The starting design was a 121-residue nanobody (VHH) directed at a bacterial metal-binding protein, or possibly one domain of it. Every structure and binding outcome described here came from computer prediction, not measurement.

Target sequence: MTQPAKIYHHAYFTNQQIADLIQSQAITIGGNKNLKIYGTLKCKSGKRMKRKNRVFFKSEQDAIACGYRPCGNCMRQAYLNNNSAKTD

Starting nanobody sequence: QVQLQESGGGLEQPGGSLRLSCATSGVTFDADILGWYRQAPGKQRELVATFVNGSRIRYADFVEGRFTISRDNAKNTVYLQMNGLRPEDTAVYYCHALSSEPTRPPPYNYWGQGTQVTVSS

Predicted complex (target, then binder):
Amino acid sequence: MTQPAKIYHHAYFTNQQIADLIQSQAITIGGNKNLKIYGTLKCKSGKRMKRKNRVFFKSEQDAIACGYRPCGNCMRQAYLNNNSAKTD
Amino acid sequence: QVQLQESGGGLEQPGGSLRLSCATSGVTFDADILGWYRQAPGKQRELVATFVNGSRIRYADFVEGRFTISRDNAKNTVYLQMNGLRPEDTAVYYCHALSSEPTRPPPYNYWGQGTQVTVSS
């Protein structure tokens, strides 16, 4: 059985704790909890996001399991695939 | 009730050793961040050593190889072996567990009551 997907809310972790989690690969994906959009950790939209809205995931699969959709900018191919599946 | 319980503090001489223990329960042993912080009088709480994601270990620079964090899965206990103690290590040492809950905030965030370590000058 798979474990439930984890969502890391930036508001409750220090920046160093997030950096450590990224280095350990517990975190590879960022997201915006208000918009329910996920993207790469280097996405420019993430840099301008308020800390209270910023979340992190271990993987793209975890973000999807939590109901997040790919960012149209930094996750372009996943975004296009996701929109195609929804029109089906 | 009590989610983290520190013990093992005390008074030591410079160059001495102490071993701190943190008894955990249930969810705290599996936390994403589980380790030790310290706070000297008039200073902010600072990292000493921690497990990250259950396996990666991070030490603060001031540890300089003198302290070792370890864990005992059978006892759900985290340890801090402190060797080469110096007067500047004098502080209250806290066990800290921080984890994310799936799909809900806030994360589990626990601190112990602290154990005093005093190194004479």
């Amino acid at each position: 059985m798979t474990q439930p997907a984890k969502i890391y809310h930036h508001a409750y972790f220090t920046n160093q704790q997030i950096a450590d989690l990224i280095q350990s690969q517990a975190i590879t994906i960022g997201g915006n909890k208000n918009l329910k959009i996920y993207g790469t950790l280097k996405c420019k939209s993430g840099k301008r996001m308020k800390r209270k809205n910023r979340v992190f995931f271990k993987s793209e699969q975890d973000a999807i399991a939590c109901g997040y959709r790919p960012c149209g900018n930094c996750m372009r191919q996943a975004y296009l695939n996701n929109n195609s599946a929804k029109t089906d | 009730q009590v989610q983290l319980q520190e013990s093992g503090g005390g008074l030591e001489q410079p160059g001495g050793s102490l071993r701190l223990s943190c008894a955990t329960s249930g969810v705290t042993f599996d936390a994403d961040i589980l380790g030790w912080y310290r706070q000297a009088p008039g200073k902010q709480r600072e990292l000493v050593a921690t497990f990250v994601n259950g396996s990666r270990i991070r030490y603060a620079d001031f540890v300089e190889g003198r302290f070792t964090i370890s864990r005992d899965n059978a006892k759900n206990t985290v340890y801090l072996q402190m060797n080469g103690l110096r007067p500047e290590d004098t502080a209250v040492y806290y066990c800290h567990a921080l984890s994310s809950e799936p799909t809900r905030p806030p994360p589990y965030n626990y601190w112990g009551q602290g154990t005093q370590v005093t190194v004479s000058s």

Numbering runs sequentially along each chain and follows no antibody scheme. The nanobody lay across the target's N-terminal loop and the helix that follows. In CDR1, Asp32 met target Lys6 and Tyr8, and Ile33 touched target Gln17 and Leu21, while framework Tyr37 hydrogen-bonded to that Gln17. CDR2 covered the target from Gln16 to Ala26, and CDR3 ran along target Pro4, Ile7, Tyr8, Tyr12 and Phe13. Each design was made from, and compared with, the parent sequence, meaning the best one up to that point.

## Design 1: P105E

Binder Pro105, in CDR3, only grazed target His9 and Tyr12. Replacing it with glutamate improved predicted binding, and the substitution was carried forward. Glu105 lay against both residues, hydrogen-bonded to Tyr12 and formed a salt bridge with target Lys33. Binder Thr103 also reached target Pro4, although hydrogen bonds from binder Asp32 and Ser100 dropped out. The longer, acidic side chain probably reached polar partners that proline could not use.

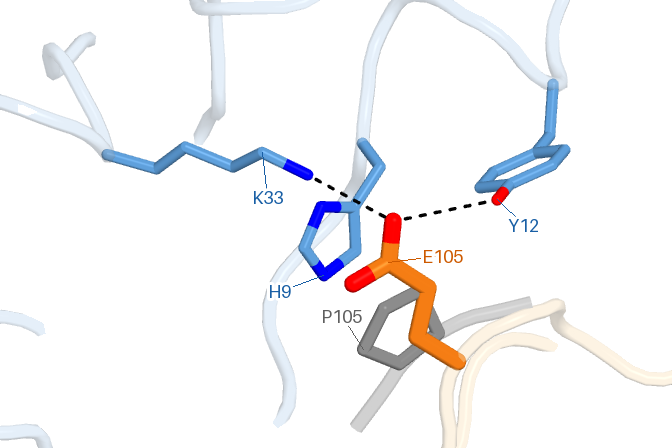
P105E beside target His9, Tyr12 and Lys33, with the old side chain in gray, the new one in orange and target residues in blue. These views use one predicted model apiece and draw its polar contacts as dashes; the text goes by what most predictions agree on, which may be fewer bonds.

## Design 2: P107R

Arginine replaced CDR3 Pro107, which rested on target Tyr12. This was computed to be strongly unfavorable, and the nanobody could no longer be placed reliably on the target. Proline stiffens a loop and sits well against aromatic rings, and a flexible, charged arginine may have given up both advantages.

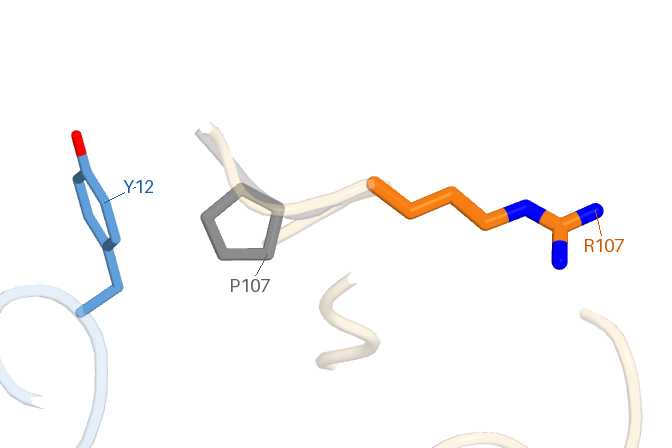
P107R near target Tyr12, with the variant laid onto the earlier design's pose.

## Design 3: D32Y and P107D

In CDR1, Asp32 formed a salt bridge with target Lys6 and touched target Tyr8 and Leu21, while CDR3 Pro107 leaned on target Tyr12. With tyrosine and aspartate in their respective places, predicted binding was sharply reduced. No dependable pose emerged. Losing either the charge pair or the proline could have been responsible.

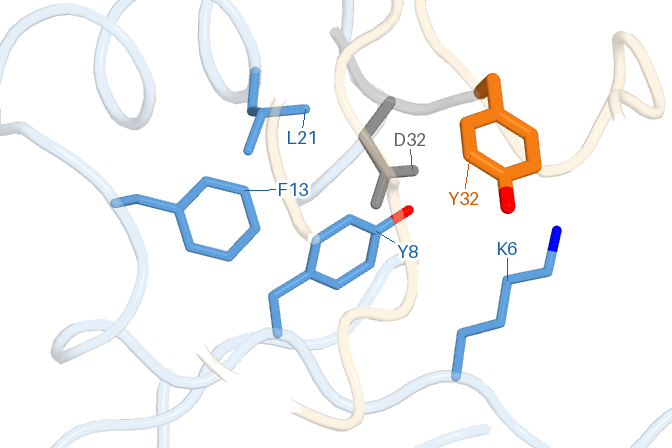
D32Y with target Lys6, Tyr8, Phe13 and Leu21.

## Design 4: R58G

This substitution removed the side chain of CDR2 Arg58, which lay against Asp20 of the target helix and formed a salt bridge with it. The design underperformed badly in silico, and its position on the target became uncertain. The charge pair probably anchored CDR2, though glycine may also have loosened the binder's backbone.

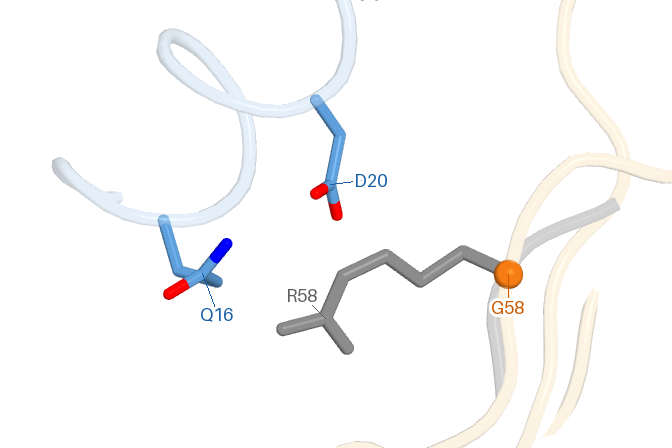
R58G near target Gln16 and Asp20, with the variant laid onto the earlier design's pose.

## Design 5: N53G

CDR2 Asn53, which touched target Ala26 just beyond the helix, became glycine. The change was predicted to boost binding and joined P105E in the parent sequence. Gly53 itself only brushed target Leu21, Ser24 and Ala26. However, binder Asp32 regained its hydrogen bond to target Tyr8, and binder Arg56 gained a salt bridge with target Asp20. A smaller, more flexible residue may have let the surrounding loops settle more comfortably.

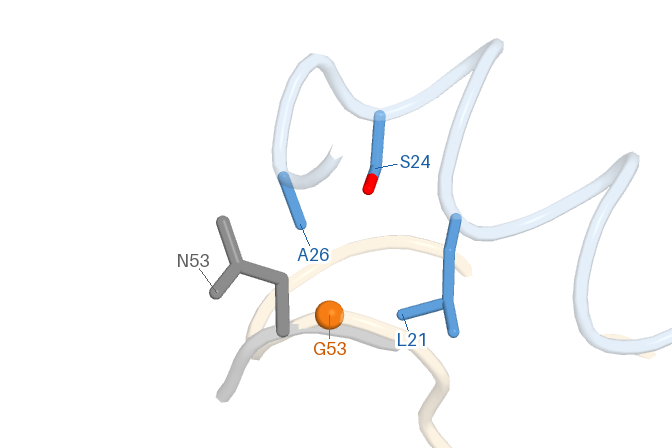
N53G with target Leu21, Ser24 and Ala26.

## Design 6: D32V

Valine replaced CDR1 Asp32, which paired with target Lys6 and both touched and hydrogen-bonded to target Tyr8. Predicted binding was greatly reduced, leaving no trustworthy model of the complex. Valine is close to aspartate in size but can make neither polar interaction, which suggested that the carboxylate mattered. Its loss could also account for the result with D32Y.

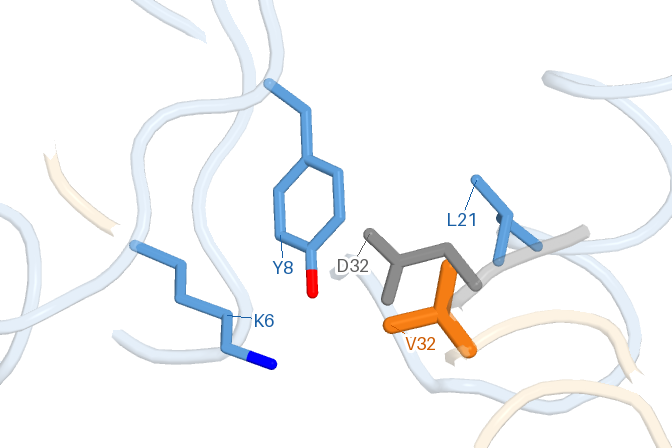
D32V with target Lys6, Tyr8 and Leu21.

## Design 7: R56H and S99D

CDR2 Arg56 stretched across target Asp20, Gln23 and Ser24, with a salt bridge to the first and a hydrogen bond to the second. CDR3 Ser99 only skimmed target Lys6. Changing them to histidine and aspartate, respectively, was computed to be unfavorable. Asp99 gained a salt bridge with Lys6, but His56 retained only Ser24, and binder Ser100 lost its contact with target Tyr8. Thinner coverage of the helix may have outweighed the new charge pair, although neither substitution was tested alone.

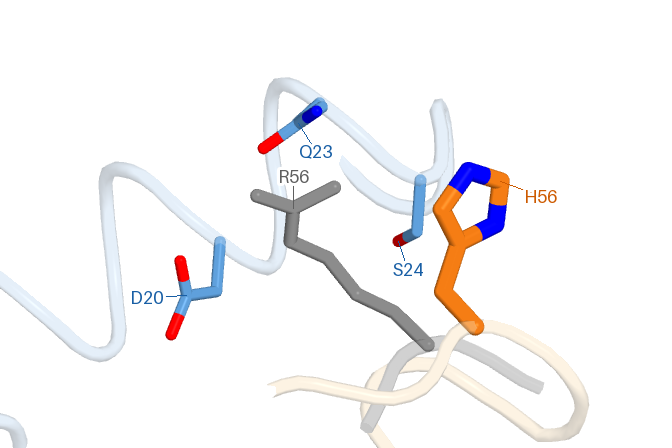
R56H with target Asp20, Gln23 and Ser24.

## Design 8: G53L and P107A

Leucine replaced CDR2 Gly53, which lightly touched target Leu21, Ser24 and Ala26, and alanine replaced CDR3 Pro107, the neighbor of target Tyr12. The pair was predicted to diminish binding severely, and no reliable arrangement of the two proteins was found. Leucine may have crowded the end of the helix, but losing the proline could have been enough by itself.

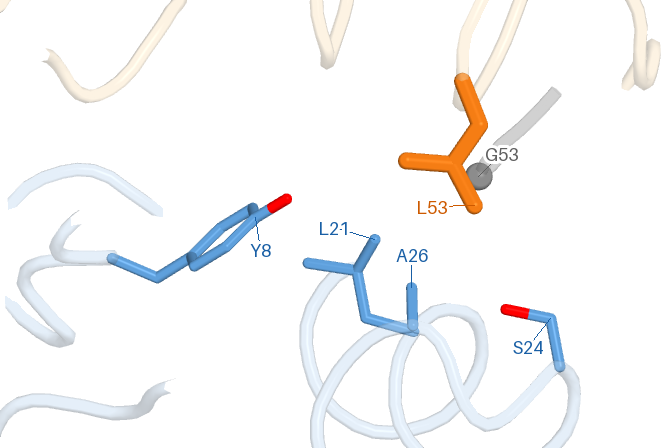
G53L with target Tyr8, Leu21, Ser24 and Ala26.

## Design 9: R56Y and S100V

Tyrosine replaced CDR2 Arg56, with its contacts to target Asp20, Gln23 and Ser24. Valine replaced CDR3 Ser100, which in this parent sequence touched target Tyr8 and hydrogen-bonded to the backbone of target Ile7. The design outperformed the parent sequence in silico, and both substitutions were kept. Tyr56 covered the same helix residues without arginine's salt bridge or hydrogen bond, while Val100 nestled against target Lys6, Tyr8 and Phe13. A broad ring and added nonpolar contact apparently more than repaid the lost polar bonds, but their separate shares were unknown.

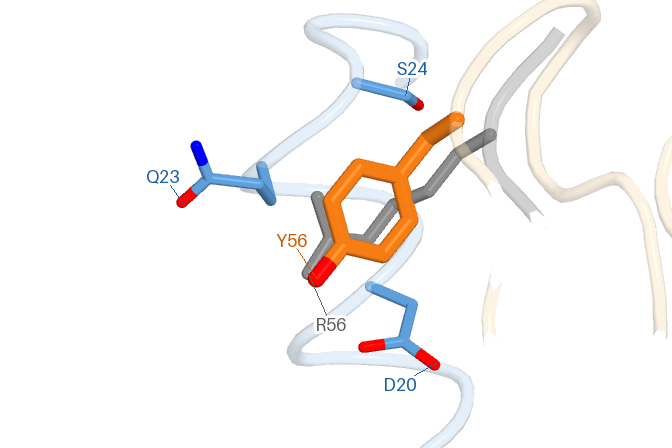
R56Y with target Asp20, Gln23 and Ser24.

## Design 10: F29L and L34I

Neither Phe29 nor Leu34, both in CDR1, made lasting contact with the target. With leucine at 29 and isoleucine at 34, predicted binding was essentially unchanged, so the parent sequence stood. The new residues also stayed off the interface, although binder Ile33 picked up target Phe13. Both swaps preserved hydrophobic character, which probably made them easy to accommodate.

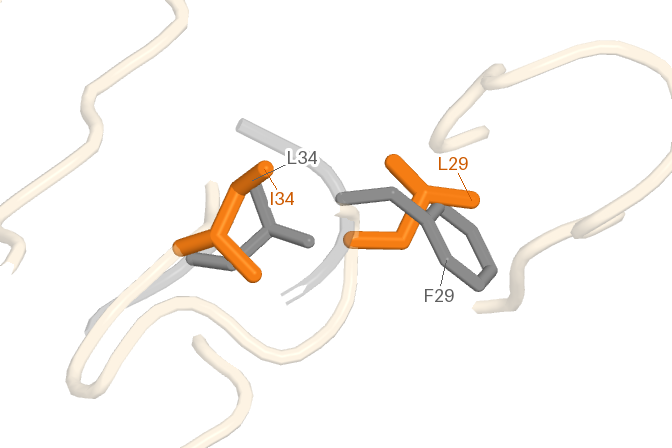
F29L and L34I, with no target residue close enough to be drawn.

## Design 11: T28S

CDR1 Thr28, which had no consistent partner on the target, was shortened to serine. The design performed about as well as the parent sequence in silico and was not retained. Ser28 likewise stayed clear of the target, so the missing methyl group presumably had little to do there.

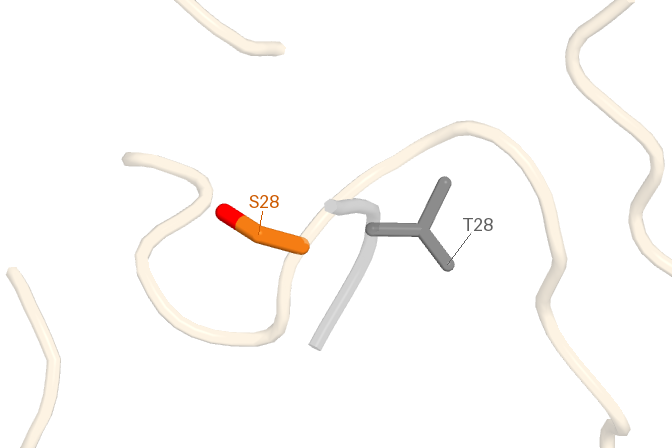
T28S, with no target residue near enough to be shown.

## Design 12: Y56S and V100S

Serine replaced both CDR2 Tyr56, which covered target Asp20, Gln23 and Ser24, and CDR3 Val100, which sat against target Lys6, Tyr8 and Phe13. Predicted binding was reduced. Ser56 reached only Ser24, and Ser100 made just glancing contact with its surroundings. This supported the value of filling these sites, again without showing which mattered more.

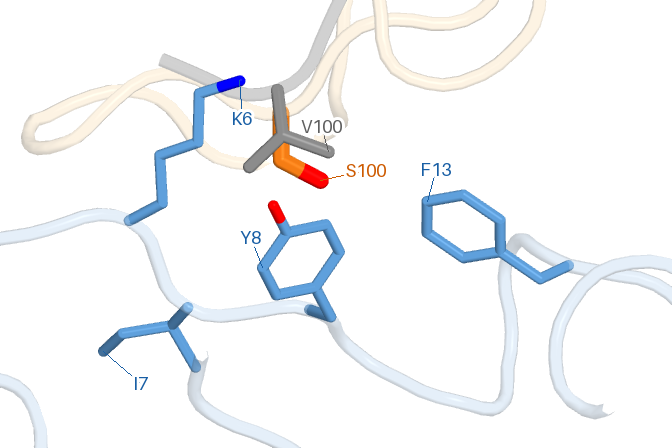
V100S with target Lys6, Ile7, Tyr8 and Phe13.

## Design 13: I33Q

Glutamine took the place of CDR1 Ile33, which touched Gln17 on the target helix. The substitution was computed to be roughly neutral and was left behind. Gln33 hardly met Gln17. Binder Pro107 gained target Phe13, while binder Arg58 and Thr103 lost target Gln16 and Pro4, respectively. The isoleucine contact therefore seemed to contribute little.

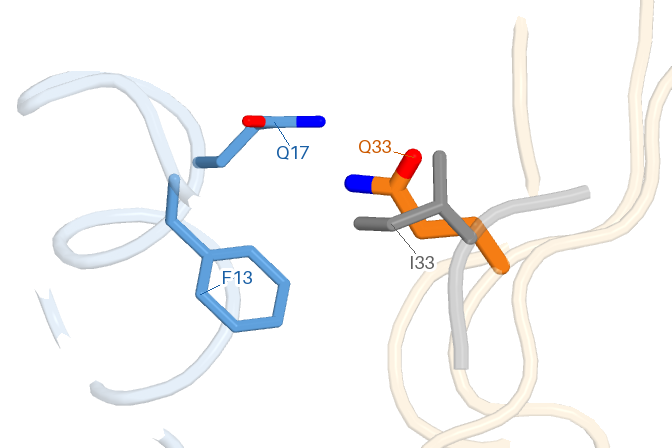
I33Q with target Phe13 and Gln17.

## Design 14: S99E and T103G

In CDR3, Ser99 had no persistent target contact and became glutamate, while Thr103 touched target Pro4 and became glycine. Predicted binding stayed about level, and the parent sequence was kept. Glu99 found no steady partner, Gly103 merely brushed the target's N-terminus, and binder Pro102 also lost Pro4. Contact with that target proline appeared dispensable.

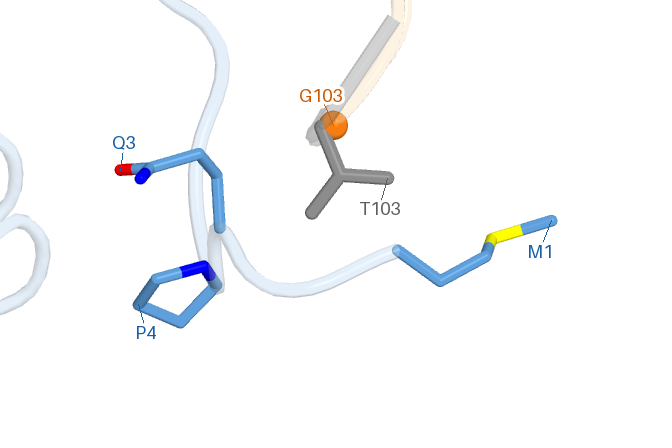
T103G with target Met1, Gln3 and Pro4.

## Design 15: Y56F

This substitution removed the hydroxyl from CDR2 Tyr56, which lay over target Asp20, Gln23 and Ser24. It was predicted neither to boost nor to diminish binding appreciably, and tyrosine stayed. Phe56 covered the same residues, implying that the ring provided the useful contact.

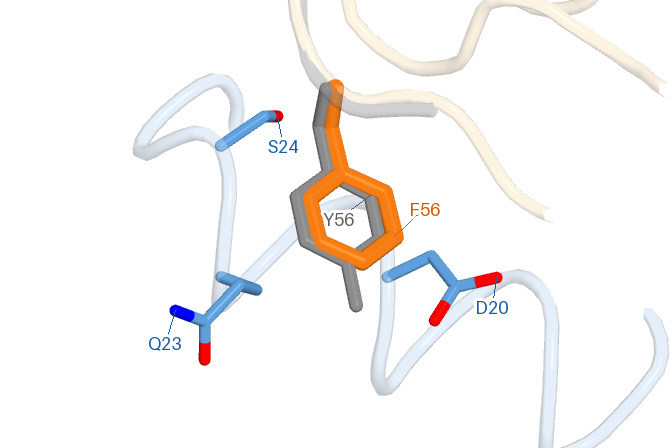
Y56F with target Asp20, Gln23 and Ser24.

## Design 16: P102L

CDR3 Pro102, which lay along target Pro4, Ala5 and Lys6, became leucine. Predicted binding was about the same, so the substitution was not adopted. Leu102 kept Ala5 and Lys6 and formed a backbone-to-backbone hydrogen bond with target Gln3. Binder Glu105 gained a hydrogen bond to target His9, while binder Thr103 lost target Pro4. These gains and losses may have canceled out.

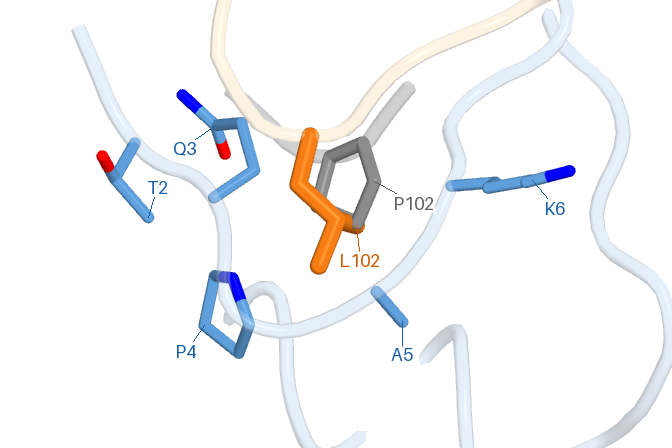
P102L with target Thr2, Gln3, Pro4, Ala5 and Lys6.

## The final design and the target's preferences

Design 9 was the best overall, carrying N53G, R56Y, S100V and P105E. It far outperformed the starting design in silico, and its interface was predicted with confidence.

Final nanobody sequence: QVQLQESGGGLEQPGGSLRLSCATSGVTFDADILGWYRQAPGKQRELVATFVGGSYIRYADFVEGRFTISRDNAKNTVYLQMNGLRPEDTAVYYCHALSVEPTREPPYNYWGQGTQVTVSS

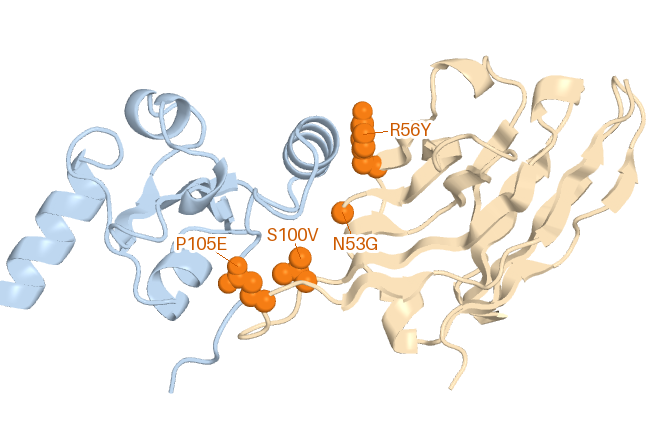
The whole final complex, with the target in pale blue, the binder in pale orange and side chains that differ from the start as orange spheres.

The predictions favored a binder that matched the target's charges at separate points: Asp32 for target Lys6 and Tyr8, Arg58 for target Asp20, and Glu105 for target Lys33 and Tyr12. They also favored proline at binder position 107 against target Tyr12, and glycine over asparagine at 53, near the end of the helix. An aromatic ring at 56, either tyrosine or phenylalanine, suited the helix surface when paired with valine at 100 against target Tyr8 and Phe13.

The changes to avoid, on these predictions, were removing the charge at binder position 32 or 58, replacing Pro107 and, less certainly, shrinking residue 56 or enlarging residue 53. Binder positions 28, 29, 33, 34, 99, 102 and 103 tolerated some substitutions without a computed gain. An added salt bridge or hydrogen bond did not guarantee better predicted binding, and the favored designs kept the charged anchors while fitting closely against the surface between them.